A lone tryptophan marked this site on UDP-glucose 4-epimerase from Burkholderiaceae, where an exposed strand edge ran beside a helix bearing both hydrophobic and charged side chains. None of the minibinders described here was made or assayed, so every structure and binding effect is a prediction.

Target sequence: MTLNGHIDATGWSVDARTSPTPEGGFSCEIVVAHEAAQQRTTHTFVHHRTFKTEHEALLEGLREGMVWVDLRHRHAFDM

Starting binder and first lead: NAHRKPPENGRRRARIELFDEGTGVRMIIDIYEDGPDADIFFFFMGRQVKAESVPLDNLARVINRALELARALGPQLTREYLASQ

A model of the two together, with the target as the first chain:
């Protein structure tokens, strides 16, 4: 089973999906989308860390996605 | 108030959807442009089962609040659903 999160805001979105790892922790896949000049682009990546809990994995996945957005647009929430 | 419905026409800055596949609880968090609070709505099997308004001082805290409440609700909702089969 997984935990899923999706943030939808003007001009960008972040999706995060957790998965258990063989080592007993949790990983997070992140999809970031953003709009610039009326074009929508997406980037998919896996968080560089694994986490002990699903809650940590989801929160840190969403945080990492928002850091990526902030580096492009400076509109992400302060977390 | 567990039965307050999500607004249809709010001045929403962002919407966050969370889904816990393990419990079947879906959460919607609405963040408003001019309000100091976020709204959290909880759904199970397509039905709203809880609503809460919390201060929006830090987005991670709001998300954690939603996840914690869903975890507390999930076992009871699952038991009630299974008993009704």
């Amino acid at each position: 089973m997984t935990l899923n999160g999706h943030i939808d805001a003007t001009g960008w979105s972040v999706d995060a999906r957790t998965s258990p790892t063989p080592e007993g922790g949790f990983s997070c896949e992140i999809v970031v989308a953003h709009e610039a000049a009326q074009q929508r682009t997406t980037h998919t990546f896996v968080h560089h860390r694994t986490f002990k809990t699903e809650h940590e994995a989801l929160l840190e996945g969403l945080r990492e996605g928002m850091v990526w957005v902030d580096l492009r647009h400076r509109h992400a929430f302060d977390m | 108030n567990a039965h307050r419905k999500p607004p249809e026409n709010g001045r929403r800055r962002a919407r966050i959807e969370l889904f816990d596949e393990g419990t079947g609880v879906r959460m919607i968090i609405d963040i408003y442009e001019d309000g100091p609070d976020a709204d959290i709505f909880f759904f199970f099997m397509g039905r709203q089962v809880k609503a809460e308004s919390v201060p929006l001082d830090n987005l991670a805290r709001v998300i954690n609040r939603a996840l914690e409440l869903a975890r507390a609700l999930g076992p009871q909702l699952t038991r009630e659903y299974l008993a009704s089969q």

The binder's first strand paired its backbone with target N4, H6 and D8, while its helix lay against the target's helix.

Following E17->N, I31->W and L67->V, the binder was predicted to bind far less tightly. Binder E17 had paired with target H6, I31 had touched target F77, and L67 had rested against target L3, H55 and L58. No reliable pose emerged, and no single mutation could be blamed.

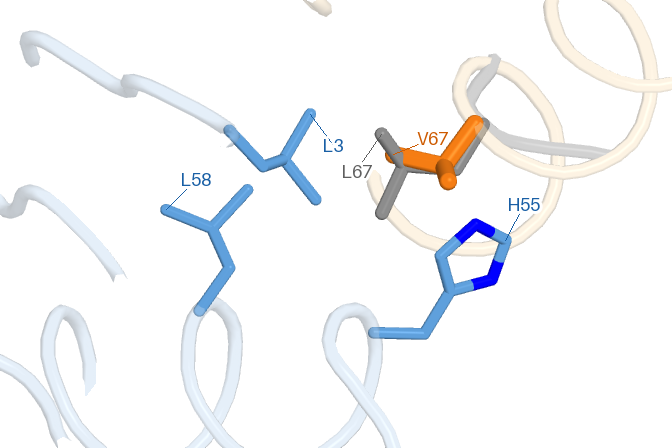
L67->V overlaid on the earlier pose, with the old side chain gray, the new one orange, and target L3, H55 and L58 blue. The close-ups each come from a single predicted structure, whose polar contacts are dashed; only those that persist from model to model count as bonds in the text.

Introduced into a binder loop, E21->K was neutral for modelled binding. Lysine gave up the salt bridge to target R17 and side-chain hydrogen bonds to T2 and N4, but kept the backbone bond to T2, suggesting that the side-chain bonds added little.

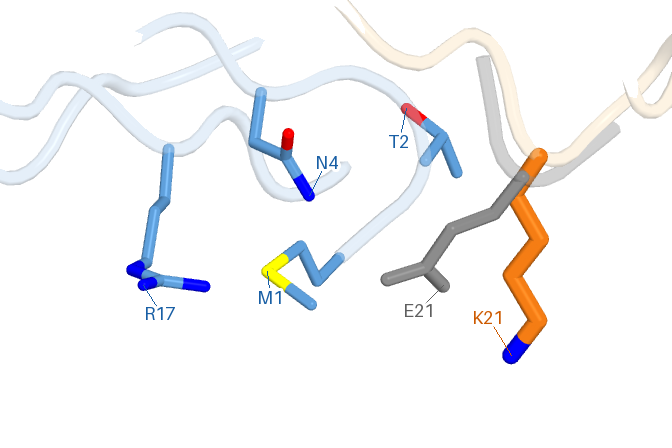
E21->K near target T2, N4 and R17.

Next came A14->H, and the computed verdict was a loss. The small strand alanine had fitted against target A9 and F77, whereas histidine only grazed D8. Binder I31 and L59 also lost target F77, perhaps pushed away by the added bulk.

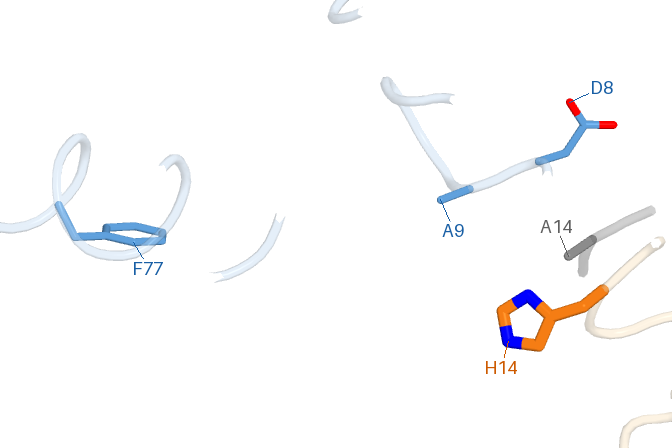
A14->H near target D8, A9 and F77.

The E21->D mutation left predicted affinity about the same. The shorter acid kept the backbone bond to target T2 and lost the bridge to R17, as lysine had, so charge seemed unimportant here.

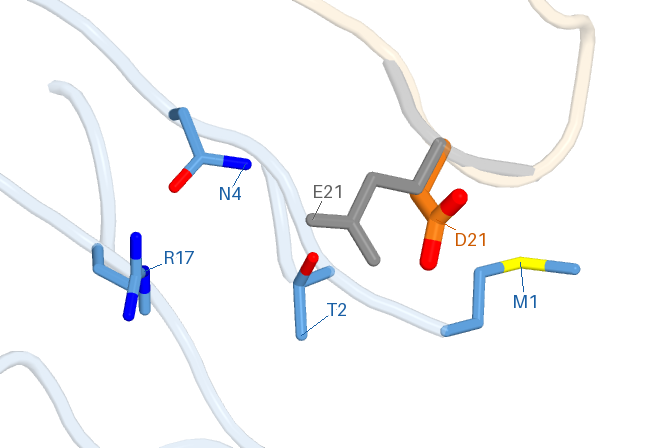
E21->D near target T2, N4 and R17.

After A14->G, F19->Y and N58->I, binding was expected to be far weaker. Glycine removed the methyl that had met target A9 and F77; binder F19 had paired with target N4, and loop residue N58 had skimmed target M79. Without a dependable pose, the cause stayed unresolved.

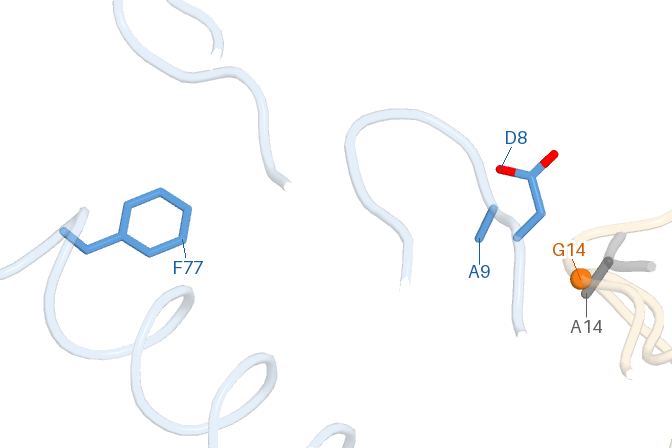
A14->G near target D8, A9 and F77.

Placed in the binder's helix, A60->F improved predicted binding, and this variant became the current lead. Alanine had hardly reached the target, while phenylalanine lay against its L62, R63 and M66. Burying the ring probably outweighed the contacts lost between binder I31 and target F77, and between binder L59 and target M79.

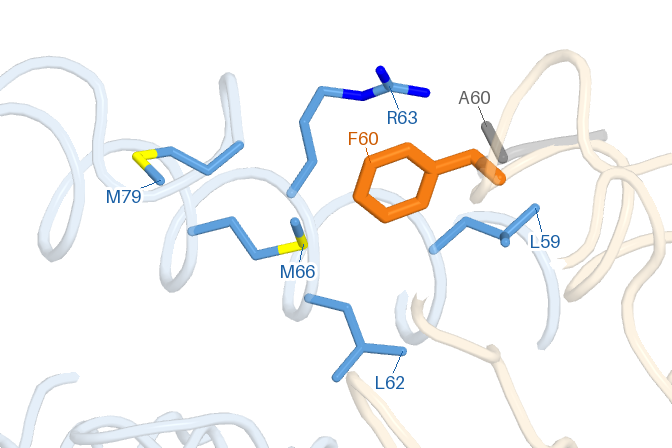
A60->F near target L59, L62, R63 and M66.

For binder L59->F, the computed verdict was neutral. This helix residue kept target M66 and added I7, while binder R13 lost target M79. A second ring brought no evident net benefit.

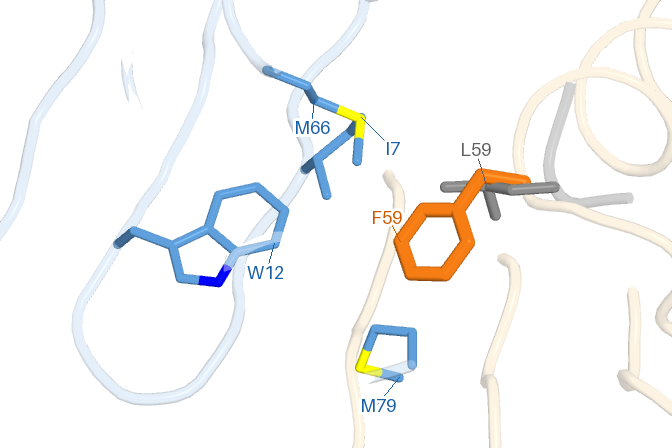
Binder L59->F near target I7, W12, M66 and M79.

Together, the F19->V, L59->M and L67->E mutations greatly enhanced predicted affinity, and all were carried forward. The pose shifted: binder F60 left target L62 and R63 and reached W12, and binder L18 met target L58. Binder V19 kept the backbone pairing with target N4, but M59 had no lasting contact where leucine had touched target M66. Binder E67 exchanged packing on target L3, H55 and L58 for glancing contacts. The gain plausibly came from the new seating, although no one mutation could be credited.

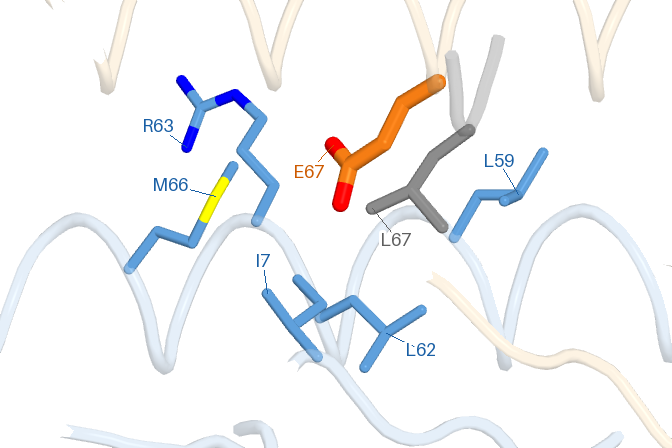
L67->E near target I7, L59, L62, R63 and M66, with the old binder overlaid on the new pose.

Following N64->R, the binder was predicted to hold about as tightly as the current lead. The helix asparagine had brushed target R63 and M66. Arginine put a like charge near R63 at no apparent cost, perhaps because both side chains are flexible.

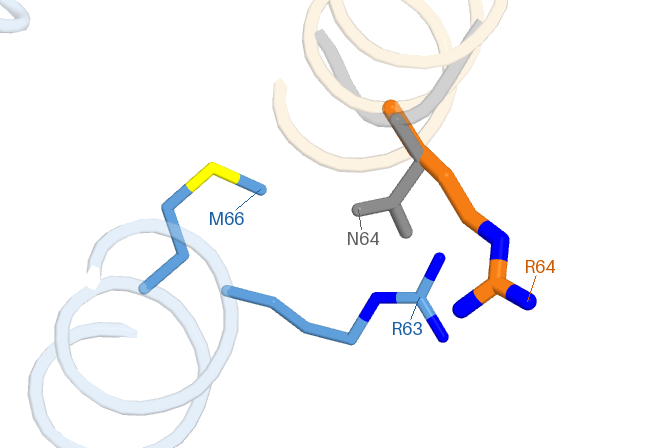
N64->R near target R63 and M66.

Introduced into the pairing strand, R15->S was a neutral change for computed binding. The hydrogen bond to target D8 ran between backbones, so serine could make it equally well.

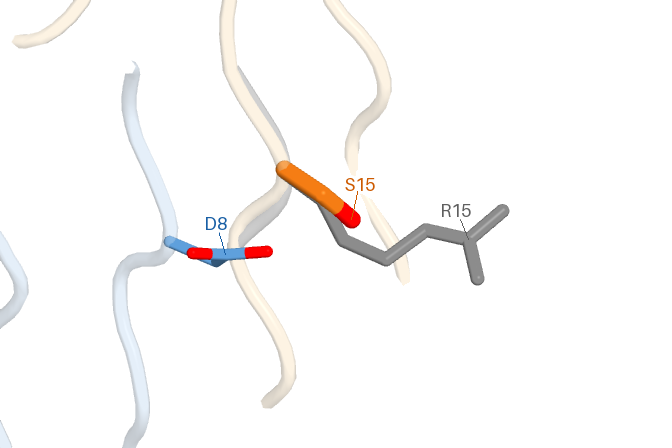
R15->S beside target D8.

V19->F, N64->R and E67->L were assessed together, and the predicted verdict was a loss. Binder F19 still paired with target N4, R64 met target L59, and L67 returned to target L3, H55 and L58. The pose moved toward its earlier arrangement, separating binder F60 from target W12 and binder L18 from target L58, which likely explained the setback.

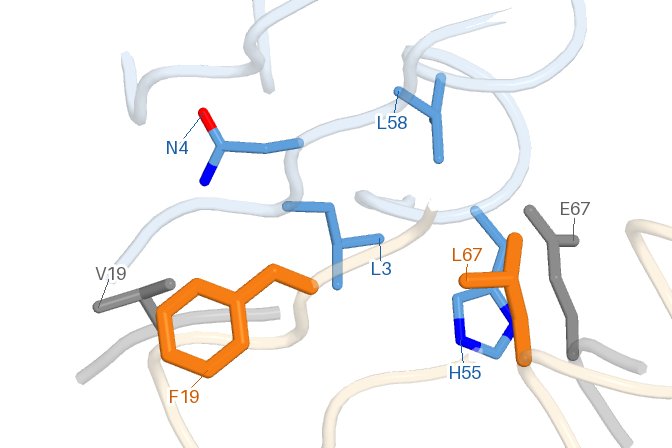
E67->L and V19->F near target L3, N4, H55 and L58, with the old binder overlaid on the new pose.

The R15->G mutation was neutral with respect to modelled affinity. Even glycine kept the backbone bond to target D8, and binder R12 gained a salt bridge to that aspartate, possibly offsetting any cost of a looser strand.

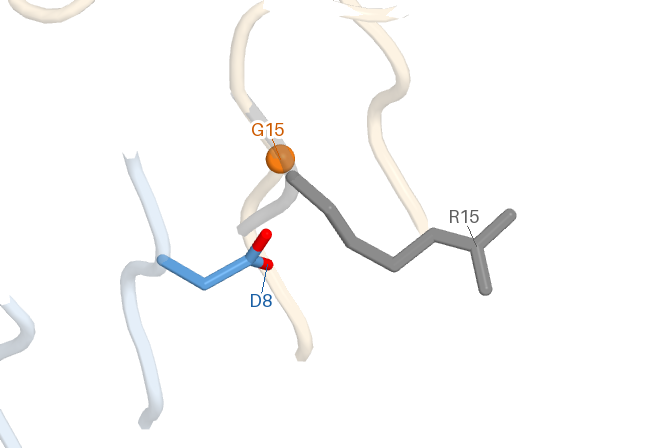
R15->G beside target D8.

With V19->Q, A70->F and R71->N, the binder was expected to bind far less tightly. Binder Q19 preserved the pairing with target N4. In the helix, F70 pressed on target L59, which alanine had only grazed, but N71 surrendered arginine's packing on that leucine and its salt bridge to target E60. Binder F60 also slid from target W12, V69 and D70 to V67 and F77. Either disruption could have contributed.

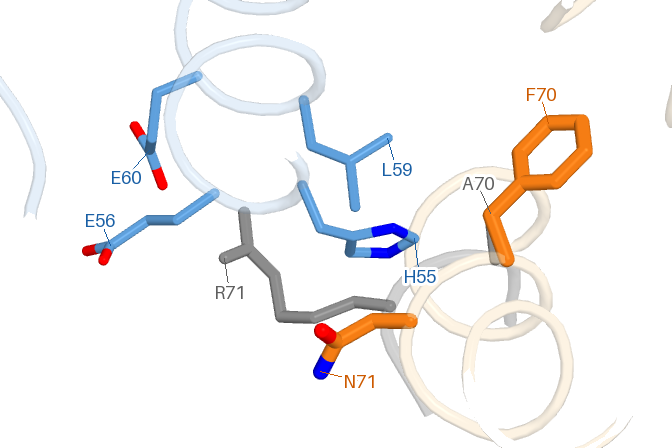
R71->N and A70->F near target H55, E56, L59 and E60.

Introduced together, E17->R, V19->Q and N64->R made little difference to predicted binding. The strand residues kept their backbone bonds to target H6 and N4, and binder R64 leaned on target R63 despite their like charges. Tolerance of glutamine here pointed to the helix mutations as the previous variant's likelier problem.

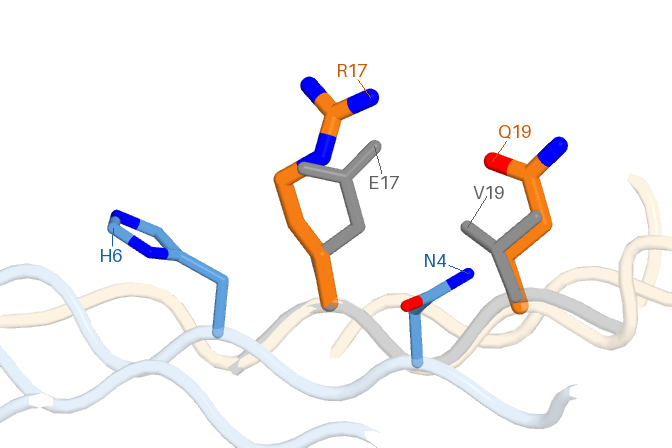
E17->R and V19->Q beside target H6 and N4.

For R13->H, the computed verdict was a large loss. Both side chains only skimmed target D8, A9 and T10 from the binder's strand, so local contacts did not explain it. Farther away, binder F60 lost target V69 and H73, and binder E21 lost its packing against target N4.

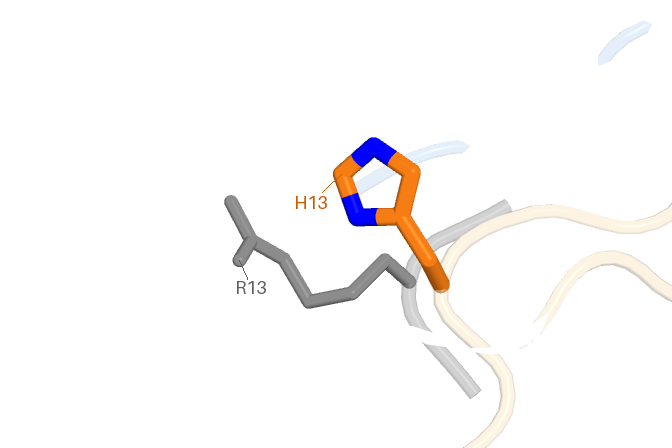
R13->H, with no target residue close enough to draw.

The E67->L mutation alone enhanced predicted affinity and was carried forward. Glutamate had hovered by a largely hydrophobic patch, where leucine now settled against target L62, presumably a better chemical match. Since N64->R alone had been neutral, F19 became the likeliest cause of the loss when those mutations accompanied V19->F.

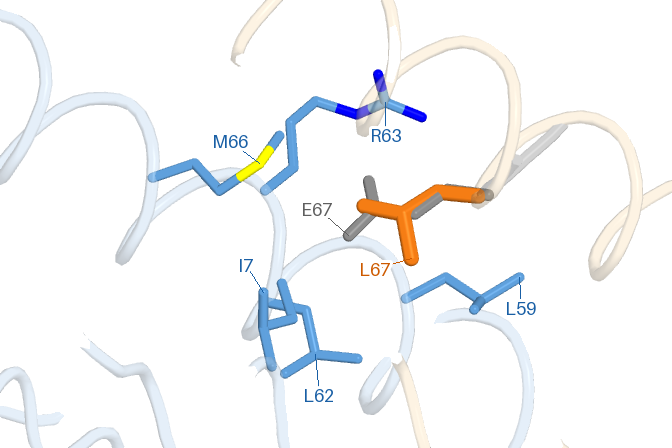
E67->L near target I7, L59, L62, R63 and M66.

Following A14->W, modelled binding was far weaker than for the current lead. Tryptophan kept alanine's contact with target A9 and added W12 and M66, but the pose shifted, parting binder F60 from target W12 and binder L18 from target L58. The large ring appeared to compete with F60 for space.

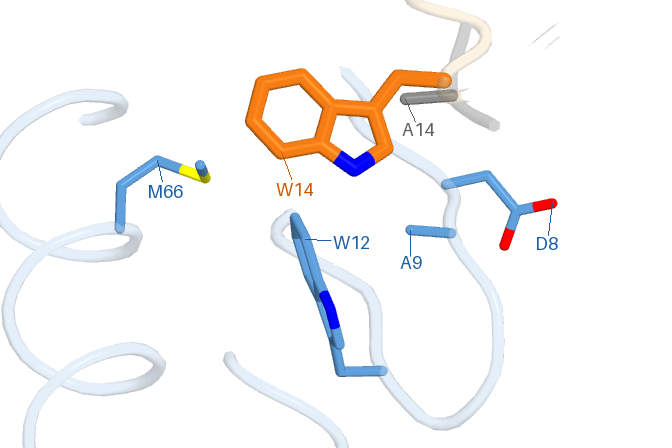
A14->W near target D8, A9, W12 and M66.

The best design was the variant made by E67->L alone. It differed from the start by F19->V, L59->M and A60->F, and had far better predicted binding with a confidently modelled interface.

Final sequence: NAHRKPPENGRRRARIELVDEGTGVRMIIDIYEDGPDADIFFFFMGRQVKAESVPLDNMFRVINRALELARALGPQLTREYLASQ

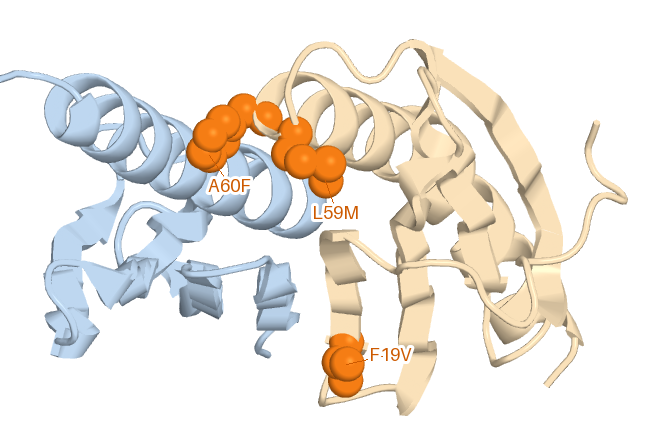
The final complex, with the target pale blue, the binder pale orange and side chains that differ from the start as orange spheres.

The predictions favored a binder that paired its backbone at positions 15, 17, 19 and 21 with target D8, H6, N4 and T2. Side chains there were largely interchangeable, although valine or glutamine looked safer than an aromatic at 19. Between them, binder I16 and L18 supplied hydrophobic contacts to target I7 and L58, and position 14 did best as alanine against target A9.

On the binder's helix, the models favored phenylalanine at 60, seated against target W12, V69, D70 and H73, and leucine over glutamate at 67, against target L62. Binder I63 covered target I7, W12 and M66, while binder E68 and R71 formed salt bridges to target R63 and E60, though none of these three was varied alone. The predictions argued against bulk at 14, histidine in place of R13, and A70->F combined with R71->N.